Engineer: The target is the MPN domain of UPF0758 protein Bpro_0948 from Polaromonas sp.: LFSTPQAVRDYLQLQLGGRPHEIFAVLFLDSQHRLIALEELFRGTLTQTSVYPREVVVRALALNAASVVLAHNHPSGAATPSRADEALTQTLKSALALVDVRVLDHFVVTSTQAVSMAELGLL

The starting binder is this nanobody: QLQLVESGGGLVQAGGSLRLSCTASGSTKRMGWFRQGPGKEREFVASIPVSSGNKYYVDSVKGRFTISRDNAKNTLYLQMNSLKSEDTAVYYCAATPLRSRESGLHWGKGTRVTVSS

Folding the sequences together gives this model.
Amino acid sequence: LFSTPQAVRDYLQLQLGGRPHEIFAVLFLDSQHRLIALEELFRGTLTQTSVYPREVVVRALALNAASVVLAHNHPSGAATPSRADEALTQTLKSALALVDVRVLDHFVVTSTQAVSMAELGLL
Amino acid sequence: QLQLVESGGGLVQAGGSLRLSCTASGSTKRMGWFRQGPGKEREFVASIPVSSGNKYYVDSVKGRFTISRDNAKNTLYLQMNSLKSEDTAVYYCAATPLRSRESGLHWGKGTRVTVSS
């Protein structure tokens, strides 16, 4: 299903591409990397305090997720992850690790691309 | 299994118009169009939710292309106006199924659009 990086990028571009507001979303995955759910957890300018780790943890446990892929869009079209994106990623990674949920990647999505923070060494 | 069947592609002169259609065999949550030009990677073109919500477009087609849906016919449309040679591509319908655990995008086989100058 999400067997290649391109499949994930295409999915995220359909869901988040072209959106005029920043949206933070989480793909919740089972142990076989099948999508359980995509949930949009925040709309607005992202900062490291914009998404509460408690809420992500609660949803991950309720959905019995084994792993997650984080995503958000940049309406400006700039695909470079911000320092706030990096800080949020580390905070969520730490929180989810305590409950044995792995963060597999964080994608920054624009209408033309989806950039993997893992591929950039920022995960 | 969700099936998507596109139609409406063809050869058209620059400046002309064409309307693409895509009929889905089952319930979808969000549908859209991607395209792949010669020697290029597939790119996002436009998307629309099945429920109420906003349409979104890649910047290069804004003002020229309009995505729409006929919910009664379960059919997605792309009205393409003011076509340019750069719009030459195979256009693919894509959709997310309503049941998310069947996950990922489902794709049509594509319909070819050729814009001649």

Where do they meet?

Analyst: The site combines the target's helical residues Asp10, Tyr11, Gln13 and Leu14 with nearby loops. Binder Phe34 and Phe44 lie against Leu14, and Arg30 hydrogen-bonds to its backbone. Binder Arg42 forms a salt bridge with Asp10, which Leu105 and Trp107 also touch, while Thr96 meets Tyr11. Binder Tyr56 covers the target's Gly18 to Pro20, and Val58 rests on Ser111.

Numbering is sequential along each chain, with no antibody scheme. All structures and binding effects here are computed predictions, so experiments might show something different.

Engineer: What does the first step, S100P, do?

Analyst: Predicted affinity rises, making this the current lead. Ser100 has no stable contact, whereas proline grazes the target's Leu35 and Ile36. Binder Ser103 also gains a hydrogen bond to the backbone of target Leu1 and packs against Phe2. Proline may stiffen the binder loop in a helpful shape.

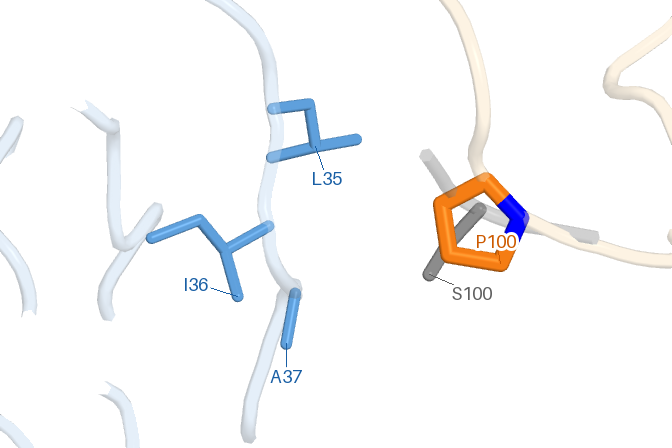
S100P, with the old side chain in gray, the new one in orange, and target Leu35, Ile36 and Ala37 in blue. Each close-up shows one of several predicted models, with close polar atoms joined by dashes; only those that persist from model to model count as bonds in the text.

Engineer: How about R30N with P100T?

Analyst: That is a large predicted loss, so the current lead stays. The pair removes Arg30, which lies against target Leu14 and Gln15, along with the proline. The variant cannot be placed on the target with confidence, and the two effects cannot be separated.

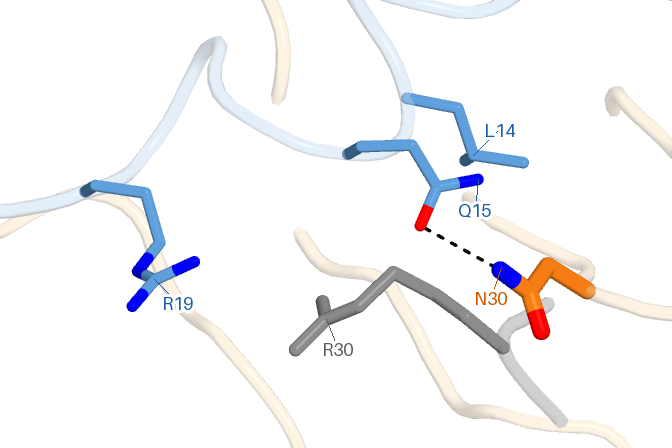
R30N beside target Leu14, Gln15 and Arg19.

Engineer: And G32V alone?

Analyst: Predicted affinity falls sharply. Binder Gly32 just brushes target Leu14, and with valine no reliable binding arrangement emerges. Glycine has no side chain, so it may leave room for Leu14 that a branched residue would fill.

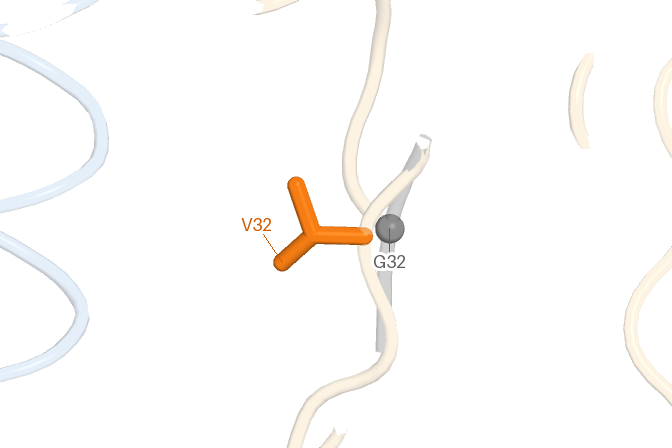
G32V, with the old binder laid onto the new pose.

Engineer: What happens with E102G and G104P together?

Analyst: They are predicted to weaken binding greatly. Glu102 has no steady partner here, while glycine lightly touches target Leu1, Phe2 and Leu35. At 104, faint contact with target Phe2 and Tyr11 gives way to packing against Leu1. New hydrogen bonds appear elsewhere, but binder Phe44 loses Ser111, Tyr56 loses Pro20, and Ser103 loses its bond to Leu1. Moving the loop's flexible and rigid points may shift the wider interface.

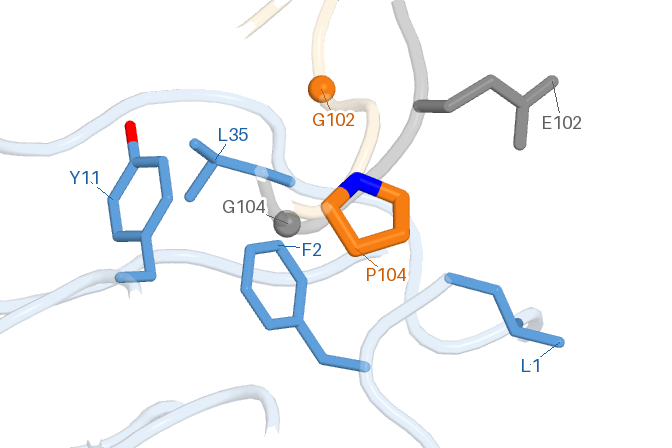
G104P and E102G with target Leu1, Phe2, Tyr11 and Leu35.

Engineer: What about R30V plus P100K?

Analyst: This step is a predicted gain and becomes the current lead. Val30 keeps contact with target Leu14, gives up Gln15, and removes a positive charge near target Arg19. Lys100 has no lasting contact, but its neighbors change partners. Binder Arg101 hydrogen-bonds to the backbone of Leu35 and lies against Ile36, Glu102 hydrogen-bonds to Tyr11, and Ser103 releases Leu1 and Phe2. Less repulsion, the rearranged loop, or both could explain the gain.

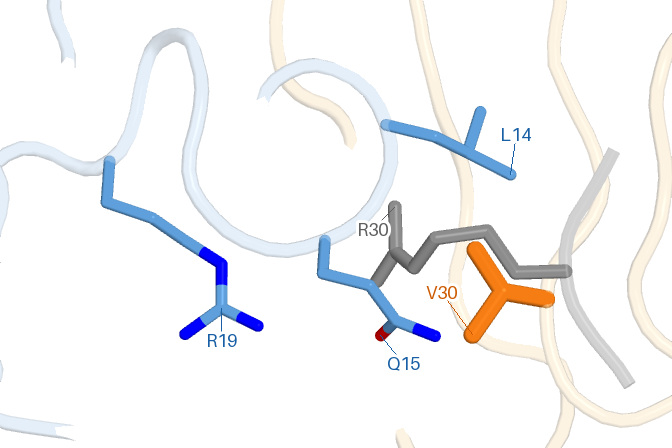
R30V near target Leu14, Gln15 and Arg19.

Engineer: From there, what does E102D do?

Analyst: It is predicted to be severely damaging. In the current lead, Glu102 hydrogen-bonds to target Tyr11, nestles against Tyr11, Leu35 and Ala37, and pairs its backbone with that of Ile36. Aspartate holds none of these steadily, and binder Phe44 loses Leu14, Gly17 and Ser111. The charge is unchanged, which suggests that glutamate's extra carbon supplies needed reach.

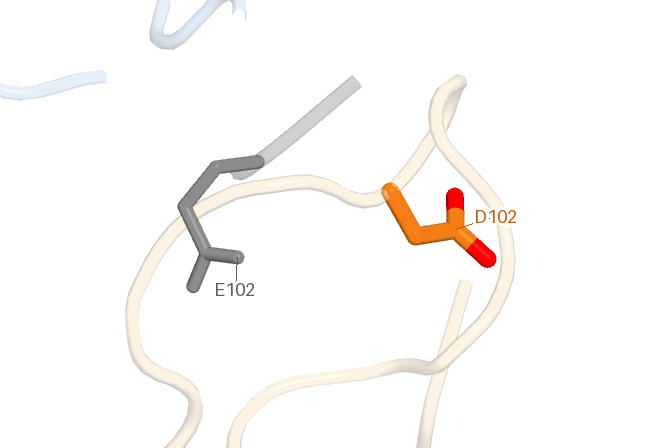
E102D, with the old binder superimposed on the new pose.

Engineer: Suppose E102D comes with V30R.

Analyst: Predicted affinity again decreases steeply. Arg30 adds target Gln15 to the Leu14 contact but puts positive charge back near Arg19. Asp102 again lacks the glutamate's contacts. Binder Phe44 and Val58 leave Ser111, and binder Arg101 loses a salt bridge with target Asp30.

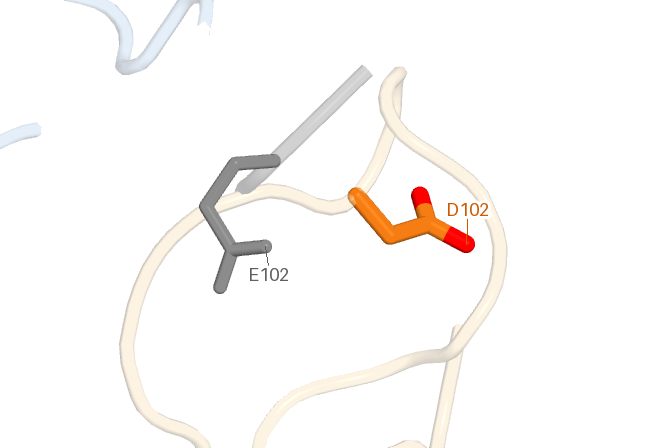
The E102D change in this pair, with the old binder overlaid on the new pose.

Engineer: And V30R with E102S?

Analyst: The predicted loss is large, and the current lead keeps Val30 and Glu102. Arg30 touches target Leu14, as valine does, but sits near Arg19. Ser102 only skims target Tyr11 and Leu35, and binder Phe44 loses much of its packing. Serine may also be too short, though this step does not isolate it.

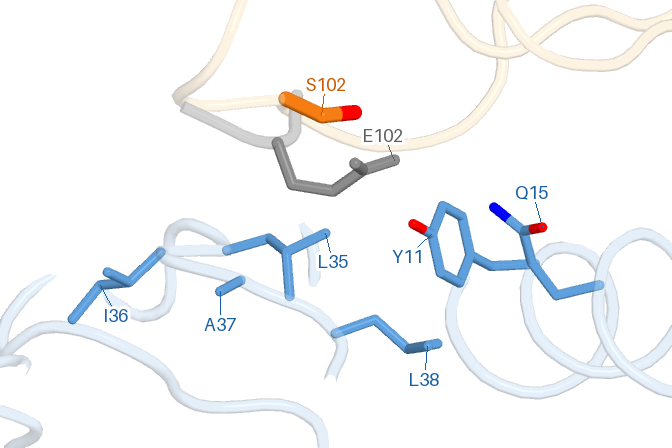
E102S among target Tyr11, Gln15 and Leu35 to Leu38.

Engineer: What comes of V30R with G104P?

Analyst: Predicted affinity increases slightly, and both changes enter the current lead. Arg30 keeps target Leu14 and adds packing and a hydrogen bond with Gln15. Where Gly104 only brushes target Tyr11 and Leu35, proline's nonpolar ring settles against Leu1, Phe2 and Tyr11. Binder Phe34 also gains Gln13. However, binder Arg101 loses its links to target Asp30 and Leu35, and Glu102 no longer has a steady contact. That trade may explain why the gain is small.

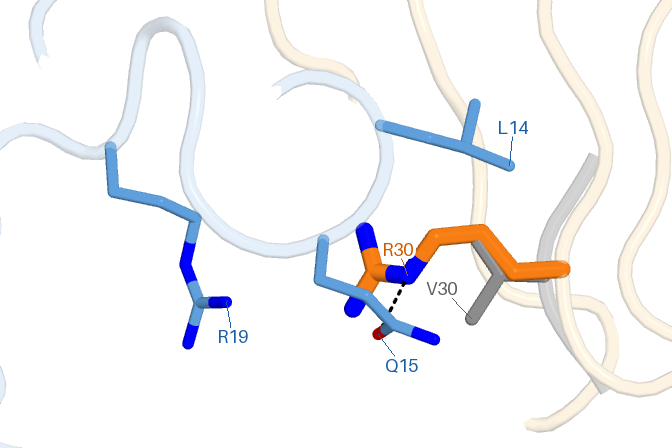
V30R alongside target Leu14, Gln15 and Arg19.

Engineer: How does G32L fare on that design?

Analyst: It is predicted to weaken binding drastically. Gly32 still sits at the edge of target Leu14, and the leucine variant has no dependable placement. As with valine, lack of room is a plausible cause.

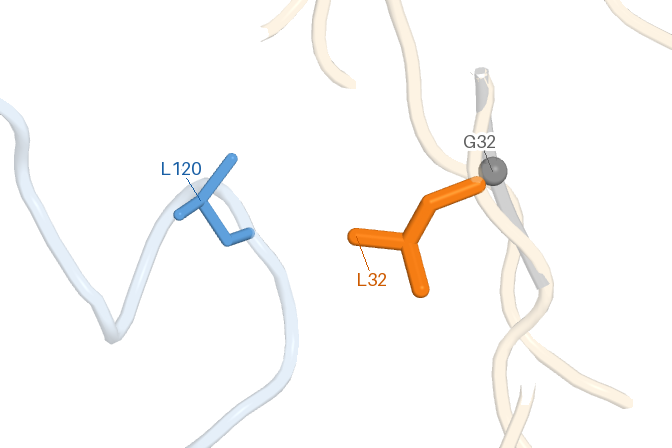
G32L and target Leu120, with the old binder laid onto the new pose.

Engineer: What about R30N and S47R?

Analyst: Predicted affinity falls a long way. Asn30 keeps the hydrogen bond to target Gln15 but loses arginine's packing. Arg47 lies against target Leu14 and bonds to its backbone, where serine only grazes it, yet brings like charge near Arg19. Meanwhile binder Phe34 loses Asp10 and Phe44 loses Leu14. The new contacts apparently cannot make up for the disturbed packing.

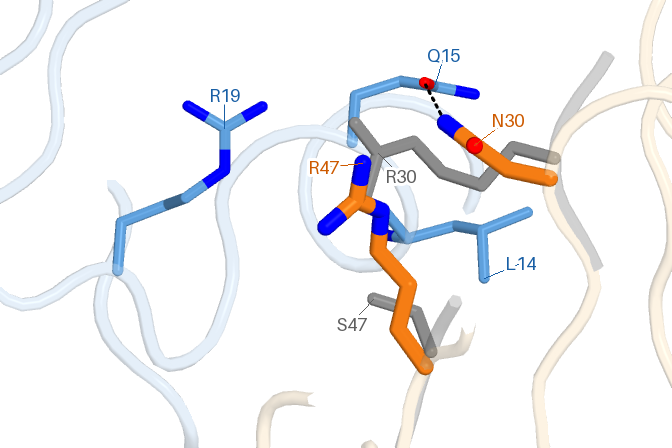
R30N and S47R with target Leu14, Gln15 and Arg19.

Engineer: And K100P by itself?

Analyst: It is predicted to be tolerated, with affinity about unchanged, so the current lead retains Lys100. Proline rests against target Leu35, where lysine has no stable partner, and binder Arg101 gains a backbone hydrogen bond with Leu1. Binder Phe44 loses Ser111, however, so the effects may cancel.

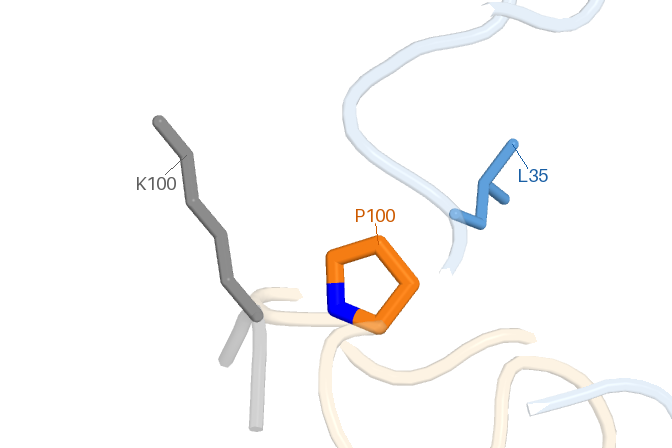
K100P next to target Leu35.

Engineer: What do R101G and E102D do together?

Analyst: They bring a predicted loss. Neither original residue holds the target steadily in the current lead, while Gly101 brushes target Leu1 and Asp102 makes a backbone hydrogen bond with it. These contacts do not explain the decline.

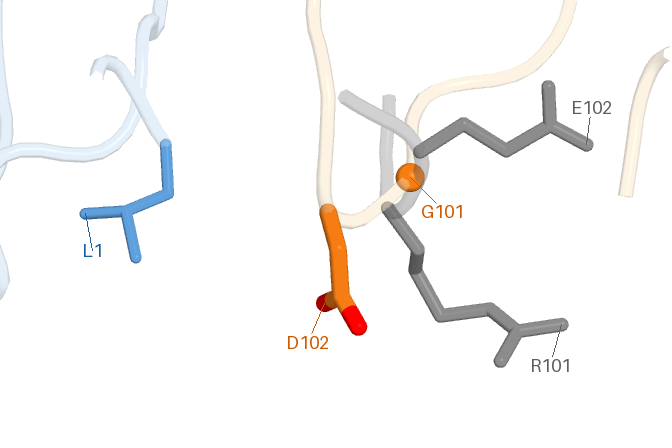
E102D and R101G with target Leu1.

Engineer: How about K55T with K100P?

Analyst: Predicted affinity probably decreases, and the current lead stands. Neither lysine nor threonine at binder position 55 has a steady contact, and Pro100 adds only a faint touch on target Leu35. Since K100P alone is about neutral, suspicion falls on K55T, but the contacts offer no reason.

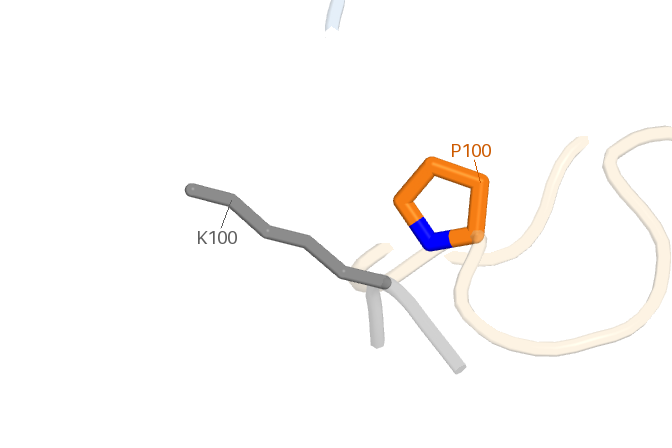
A close-up of the K100P change in this pair.

Engineer: And Y56D with L105Y?

Analyst: That pair is predicted to be very damaging. Tyr56 spans target Gly18, Arg19 and Pro20, whereas aspartate reaches only Gly18 and forms no salt bridge with Arg19. Tyr105 keeps leucine's contacts with target Asp10 and Tyr11 and adds a hydrogen bond to the backbone of Ala7. Despite some gains elsewhere, binder Arg30 loses its packing and Phe34 loses Asp10. The missing ring at 56, the extra bulk at 105, or both may be responsible.

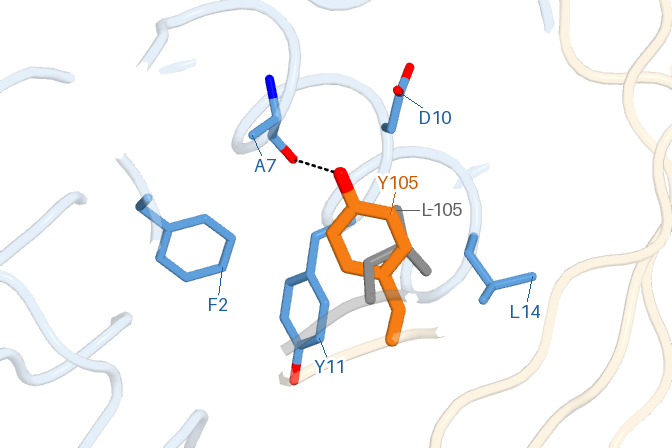
L105Y among target Phe2, Ala7, Asp10, Tyr11 and Leu14.

Engineer: Which design ranks best overall?

Analyst: The current lead, which differs from the start by S100K and G104P. Its modelled interface is confident, and its predicted affinity is far higher than the start's. Its sequence is: QLQLVESGGGLVQAGGSLRLSCTASGSTKRMGWFRQGPGKEREFVASIPVSSGNKYYVDSVKGRFTISRDNAKNTLYLQMNSLKSEDTAVYYCAATPLRKRESPLHWGKGTRVTVSS

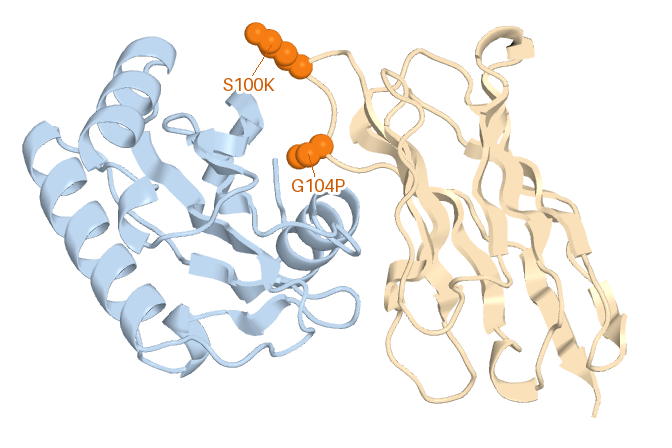
The final complex, with the target in pale blue, the binder in pale orange, and side chains that differ from the start as orange spheres.

Engineer: So what does this target want from a binder?

Analyst: The predictions favor an aromatic and nonpolar face over the target's Asp10 to Leu14, built from binder Phe34, Phe44, Leu105 and Trp107, with Thr96 on Tyr11 and positive Arg42 paired with Asp10. Binder Tyr56 offers a broad ring to the Gly18 to Pro20 loop, and Val58 covers Ser111. These roles rest on modelled contacts, since none of those positions is changed alone.

At binder position 30, the favored designs have valine or arginine packing against target Leu14. Position 100 accepts proline or lysine. Pro104 can cover target Leu1, Phe2 and Tyr11, though it accompanies a slight predicted gain with V30R and a large predicted loss with E102G.

The predictions favor keeping Gly32 and Glu102, although the glutamate's contacts vary between designs. They argue against valine or leucine at 32, shorter residues at 102, and combinations that buy new hydrogen bonds while pulling Phe34 or Phe44 off the target helix.